# Nanobody substitutions against carbonic anhydrase

Target, carbonic anhydrase (possibly a single domain): MSHGKFATAINCIDGRCQVPVSAWMKEHFGIDYVDRITEPGPDKVLSGGSAENIESIKRKVMVSVNAHKSRVIAIAAHHDCAGNPVSMEDHWEQLRKCVVIVKSWKLPVKVVGLWVNEEWNVEVVDA

Starting nanobody: QVQLVESGGGLVQAGGSLRLSCAASGSTDDIFKYGWYRQAPGKQRDFLAVIRRSGRTDYADSVKGRFTISRDNAKNTAYLQMNSLKVEDTAVYYCAAQLVFEYEWDYWGQGTQVTVSS

Predicted complex (target, then binder):
């Protein structure tokens, strides 16, 4: 029996954004399950956090890619984020850096930055 | 890689029906969704219908109730059943497919002509 298709999301711990990101990824990538790796303000952590914190996220991503055969990683940030209380413009800049950093891991995946806006809808950063 | 070949087009009188087929070959286990589009001379390519791996469908308002998309995964084939055809349905009809993990329509057929006479 097939285990289905998995994708990977690096998501904020904030529960308000988790369902919108998972639903969007299922709808747009045609996958069945989203492996979710959470951090408070993950765009801040990946783009400027300590090497220890970045490595912790990377280890979990590697499990999703290697064990579940995920071929897409999304990094999601959202408005009204307590863990990273900056402007939308700053969030998007951090997301662009996150995409570059995750691509530098040289995994066989697509990497996308996602923004959850004030309406709790998902926008792709620099598609 | 996936290749798509449409068939079933032709000439039909207004009020009639046609069934288009889209046969997929290659790496077909990875097809998330099939779509049908059409393009009349001098016009943009218009969305008609989509069917997902789950079976969930969506339709353009202009064809809702008259057109039905379906898929047979065992045959790697998508279908467009077109009923109550109108002269304005005259166009080249294209099949498209999007793979799992991809964001855009990755593959397109070459098209099949449908001509509806009054």
């Amino acid at each position: 029996m097939s285990h289905g298709k998995f994708a990977t999301a690096i998501n904020c711990i904030d529960g308000r954004c988790q369902v919108p990101v998972s639903a969007w990824m299922k709808e747009h990538f045609g996958i069945d399950y989203v492996d979710r790796i959470t951090e408070p303000g993950p765009d801040k952590v990946l783009s400027g956090g300590s090497a220890e914190n970045i490595e912790s996220i990377k280890r979990k991503v590697m499990v999703s890619v290697n064990a579940h055969k995920s071929r897409v990683i999304a990094i999601a940030a959202h408005h009204d984020c307590a863990g990273n209380p900056v402007s939308m413009e700053d969030h998007w800049e951090q997301l662009r850096k996150c995409v570059v950093i995750v691509k530098s891991w040289k995994l066989p995946v697509k990497v996308v930055g996602l923004w959850v806006n004030e309406e709790w809808n998902v926008e792709v950063v620099d598609a | 890689q996936v290749q798509l070949v449409e068939s079933g087009g032709g000439l039909v009188q207004a009020g009639g029906s046609l069934r288009l087929s889209c046969a997929a070959s290659g790496s077909t286990d990875d097809i998330f969704k099939y779509g049908w589009y059409r393009q009349a001379p001098g016009k943009q390519r218009d969305f008609l219908a989509v069917i997902r791996r789950s079976g969930r469908t969506d339709y353009a308002d202009s064809v809702k109730g008259r057109f039905t998309i379906s898929r047979d995964n065992a045959k790697n084939t998508a279908y467009l059943q077109m009923n109550s055809l109108k002269v304005e349905d005259t166009a080249v009809y294209y099949c498209a497919a999007q793979l799992v993990f991809e964001y855009e329509w990755d593959y397109w057929g070459q098209g099949t002509q449908v001509t509806v006479s009054s």

The site centred on target residues 24–32, a helix and the loop after it, with K5, R71, V72, K110 and V124 also taking part. The nanobody's CDR3 supplied most of the hydrophobic packing, while CDR2 arginines paired with target E27 and D32. Numbering runs sequentially along each chain and follows no antibody scheme. All structures and effects were computed, and none was measured experimentally.

## 1. D30W+L99Y+F101P+Y103K

This mutant scored far below the starting design and had no reliable pose. It removed binder D30's salt bridge to target K5 and both CDR3 aromatics that packed around target F29, while L99 had only grazed F29. Proline also lacks a backbone NH, but no single substitution could be blamed.

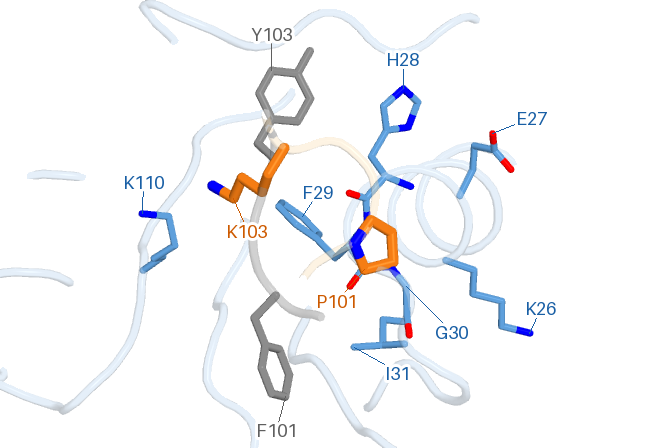
F101P and Y103K overlaid on the earlier pose near target residues 26–31 and K110, with old side chains gray, new ones orange and the target's blue. Throughout, dashed lines are the polar contacts of just the one model drawn; some don't hold up in repeat predictions, and the text doesn't count them.

## 2. R52T

The modelled interface deteriorated with R52T. In CDR2, arginine had formed a salt bridge with target E27, which short, neutral threonine cannot do. The mutant's placement was uncertain.

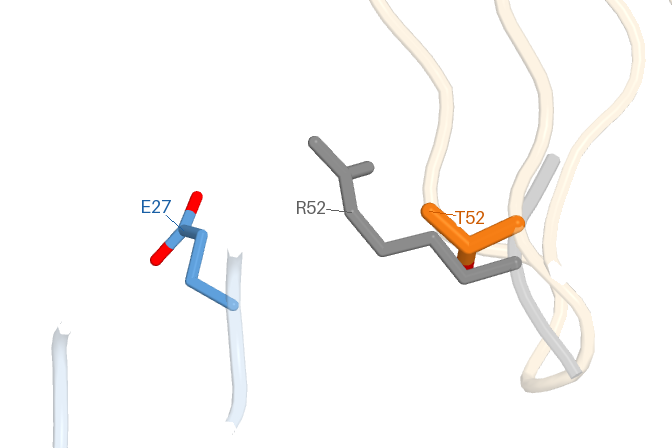
R52T beside target E27.

## 3. V100M

Computed binding went down with V100M. This CDR3 valine had packed against target K5 and G30. Flexible methionine may have suited that surface less well, though there was no dependable pose to check.

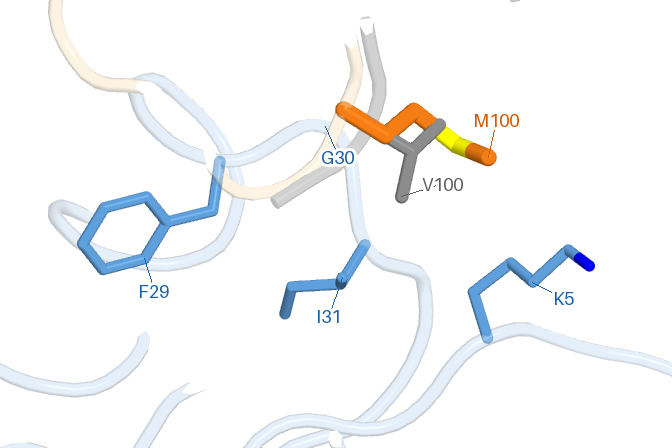
V100M with target K5, F29, G30 and I31.

## 4. F101I

F101I was predicted to be severely damaging. The CDR3 phenylalanine had rested on target I31, R71 and V72, with a backbone-to-backbone hydrogen bond to F29. Isoleucine gave no clear pose, suggesting that hydrophobicity could not stand in for a flat ring.

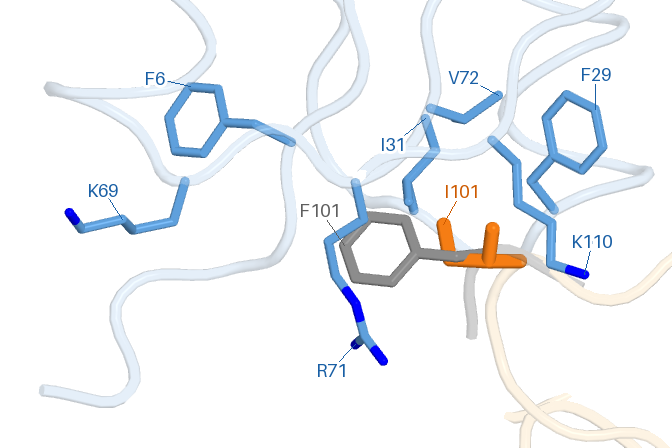
F101I among target F29, I31, R71 and V72.

## 5. F101K

The F101K mutant also scored far below the starting design, with its position unresolved. Lysine removed the ring and would have brought positive charge near target R71, both plausible penalties.

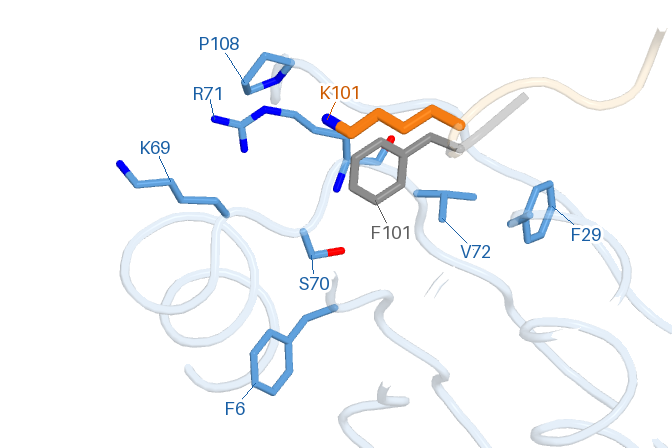
F101K overlaid on the earlier pose near target F29, K69, R71 and V72.

## 6. Y103L

The modelled interface improved with Y103L, and this mutant became the working design. The CDR3 tyrosine had packed on target W24, H28, F29 and V124, and leucine retained all but V124. A compact hydrophobic side chain apparently fitted this aromatic patch better.

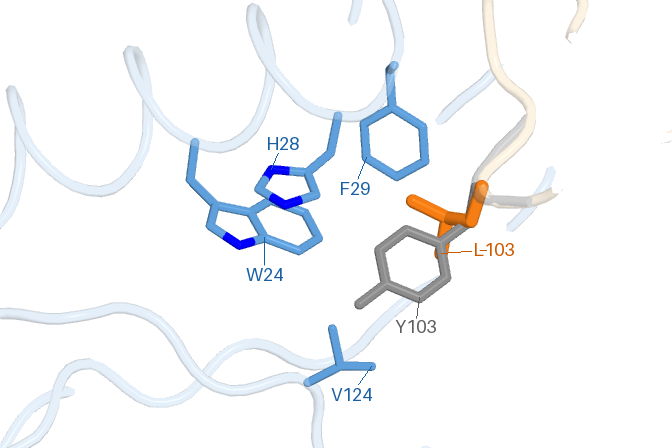
Y103L against target W24, H28, F29 and V124.

## 7. L103W

Tryptophan at binder position 103 scored below leucine, so the working design stood. It kept target W24 and F29 and reached V112 and V124, but lost H28. As with tyrosine, extra bulk seemed to buy reach at the expense of fit.

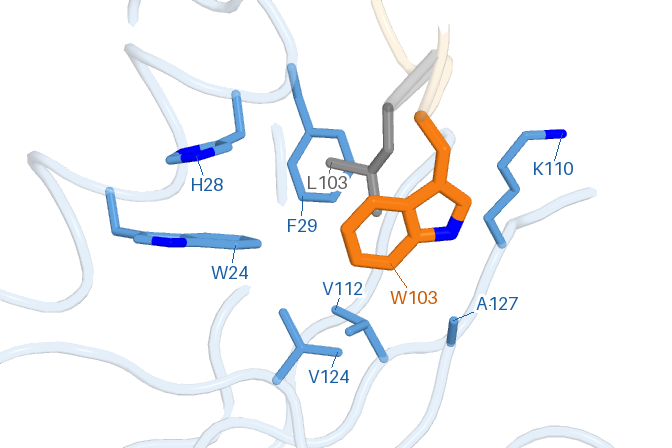
L103W with target W24, H28, F29, V112 and V124.

## 8. F32Y+F101Y

Computed binding went up with F32Y+F101Y, and both substitutions were carried forward. In CDR1, Y32 kept its packing on target F29 and G30, and now also packed on E27 and hydrogen-bonded to its backbone. Y101 preserved the phenylalanine's contacts and added a hydrogen bond to the target F6 backbone. Each hydroxyl seemed to find a partner, though their contributions were not separated.

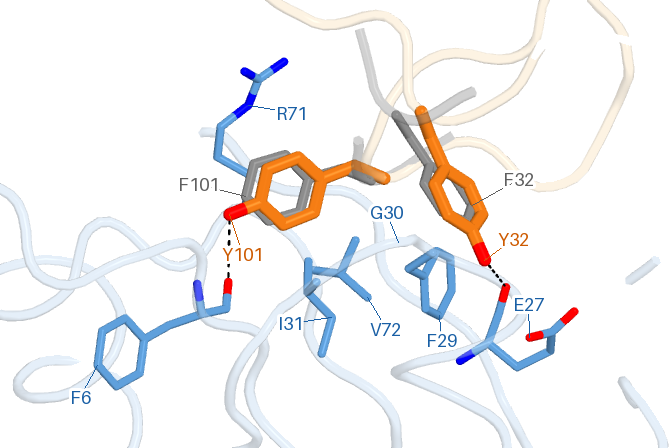
F32Y and F101Y with target F6, E27, F29, G30, I31, R71 and V72.

## 9. Y101H+L103P

This pair scored far below the working design. Binder H101 kept the tyrosine's contacts, whereas P103 lost target W24 and H28 and packed on F29 and K110. Leaving the aromatic patch may have hurt, but either substitution could have contributed.

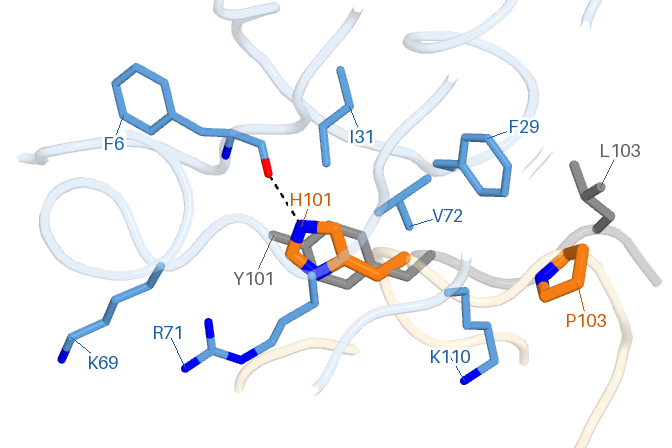
Y101H and L103P near target F6, F29, I31, R71 and K110.

## 10. R52L

R52L was predicted to be damaging. The salt bridge to target E27 gave way to a glancing leucine contact. Together with the threonine mutant, this suggested that binder position 52 needed its charge.

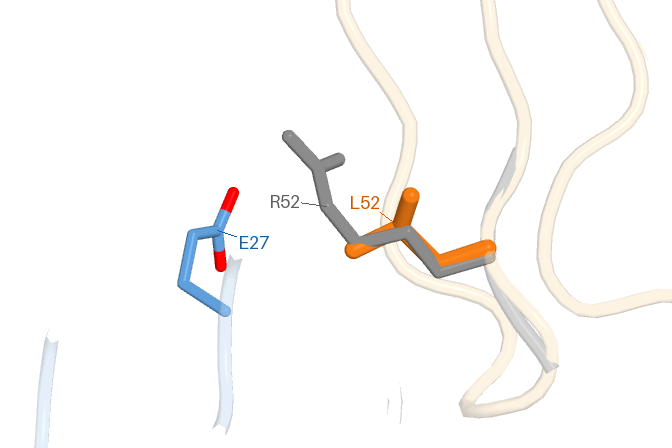
R52L beside target E27.

## 11. R53S+S54K+V100F+D106S

These substitutions were together predicted to be advantageous and gave the new working design. In CDR2, S53 gave up arginine's hydrogen bond to the target G30 backbone and its salt bridge to D32, but the previously unengaged position 54 took over that bridge as lysine. F100 packed on target K5 and G30, where valine in the preceding design had touched only K5. Binder position 106 made no lasting contact before or after.

Target K5 also gained packing from binder Y101 and lost its salt bridge to binder D30. The gain could not be assigned to any one substitution.

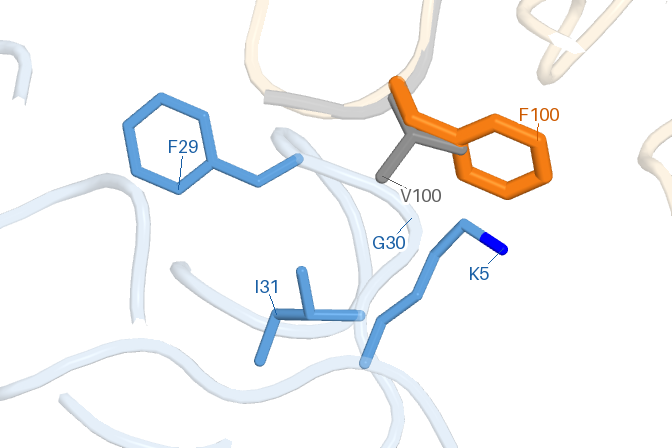
V100F with target K5, F29, G30 and I31.

## 12. Y101H

On its own, Y101H sent computed binding sharply down. Histidine kept both hydrogen bonds and the packing on target I31, R71 and V72, losing only K5. The contacts hardly explained so large a drop, although a smaller, more polar ring may have covered the surface less well.

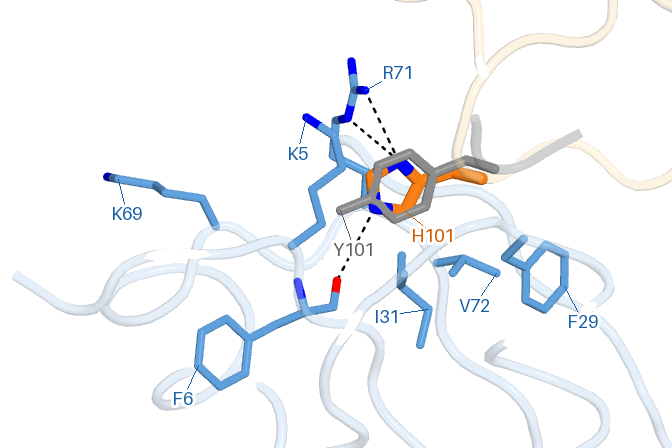
Y101H with target K5, F6, F29, I31, R71 and V72.

## 13. R52K+F100N+E102N+L103R

The mutant scored far below the working design and could not be placed reliably. K52 conserved the charge facing target E27, but N102 removed the one paired with K110. N100 and R103 put polar groups where hydrophobic ones had packed on target K5/G30 and W24/F29, a likely but untested cause.

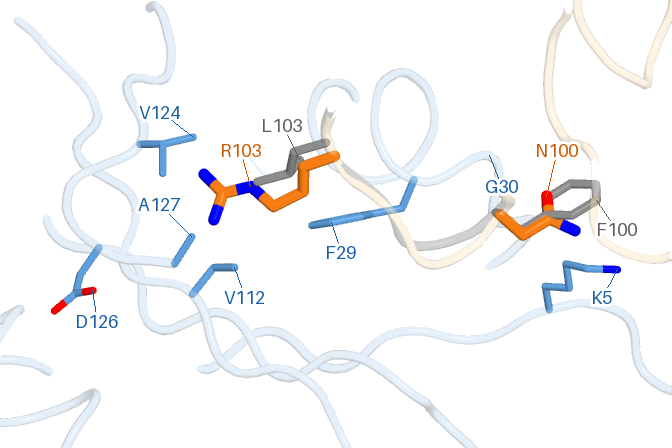
F100N and L103R overlaid on the earlier pose near target K5, F29, G30, V112 and V124.

## 14. Y32F+K54R+R56G+Y101L

The modelled interface deteriorated greatly, leaving no trustworthy pose. The mutant lacked the Y32 hydroxyl and R56 charge, both directed at target E27, although R54 kept a charge for D32. It also lacked the ring at binder position 101, whose loss had been costly before.

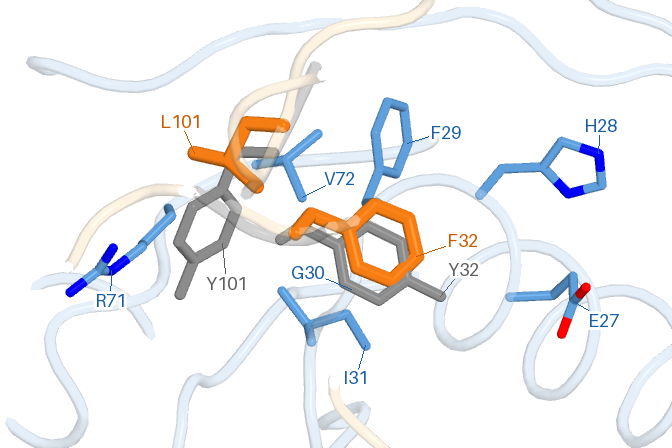
Y32F and Y101L near target residues 27–31, R71 and V72.

## 15. F100Y+E102R

This pair was predicted to be tolerated, scoring about level with the working design, which was retained. Binder Y100 packed on target K5 and G30 as phenylalanine had. R102 traded the salt bridge to target K110 for packing against it, despite their like charges. That bridge was probably dispensable, unless the two substitutions offset each other.

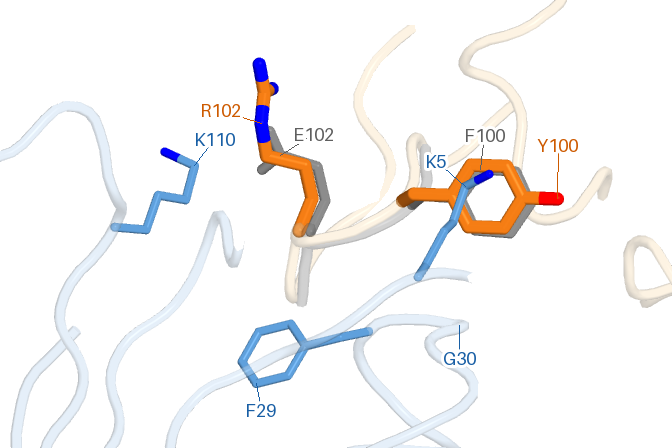
F100Y and E102R with target K5, F29, G30 and K110.

## 16. R52F+Y101D

Computed binding fell steeply with R52F+Y101D, and the pose was undetermined. Phenylalanine could not form the salt bridge to target E27, and aspartate replaced the ring on I31 and V72 with a small charged group. Both resembled earlier costly substitutions.

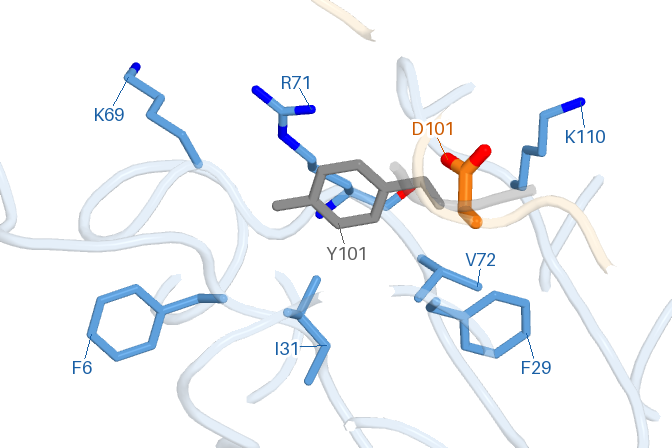
Y101D among target F6, F29, I31, R71 and V72.

## 17. Y32Q

Y32Q scored below the working design. Glutamine kept only the packing on target G30, losing F29 and both the packing and the hydrogen bond at E27. A polar tip evidently did not replace the ring.

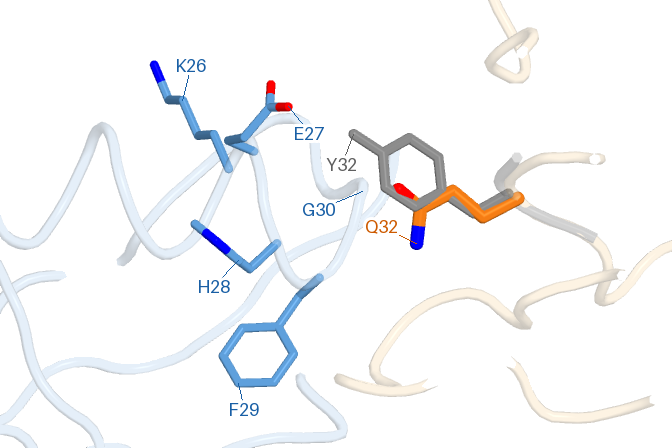
Y32Q beside target E27, F29 and G30.

## Final design and target preferences

The best design was mutant 11, which carried F32Y+R53S+S54K+V100F+F101Y+Y103L+D106S. It scored far above the start, with a confidently predicted interface.

Final sequence: QVQLVESGGGLVQAGGSLRLSCAASGSTDDIYKYGWYRQAPGKQRDFLAVIRSKGRTDYADSVKGRFTISRDNAKNTAYLQMNSLKVEDTAVYYCAAQLFYELEWSYWGQGTQVTVSS

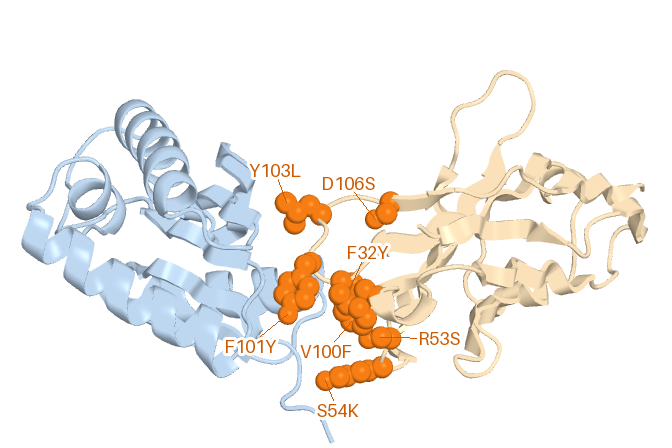
The final complex, with the target pale blue, the binder pale orange and side chains that differ from the start as orange spheres.

The predictions favored hydrophobic packing around target F29, supported by backbone hydrogen bonds and salt bridges. Binder position 101 was especially sensitive and wanted a six-membered aromatic ring against target I31, R71 and V72, with tyrosine also reaching the F6 backbone. At binder position 103, leucine suited target W24 and F29 better than tyrosine or tryptophan did. Tyrosine at 32 combined packing with a hydrogen bond to the target E27 backbone, and either phenylalanine or tyrosine fitted at 100, over target K5 and G30.

In CDR2, the models favored positive charge, with R52 and R56 facing target E27 and K54 facing D32, though only R52 was tested alone. Binder Q98 hydrogen-bonded to the target H28 backbone but was never varied, and E102's pairing with target K110 appeared less important.

The predictions argued against aliphatic, charged or histidine side chains at binder position 101, neutral residues at 52, methionine at 100, glutamine at 32 and tryptophan at 103. Proline or positive charge at 103 appeared only in poorly scoring combinations and remained suspect.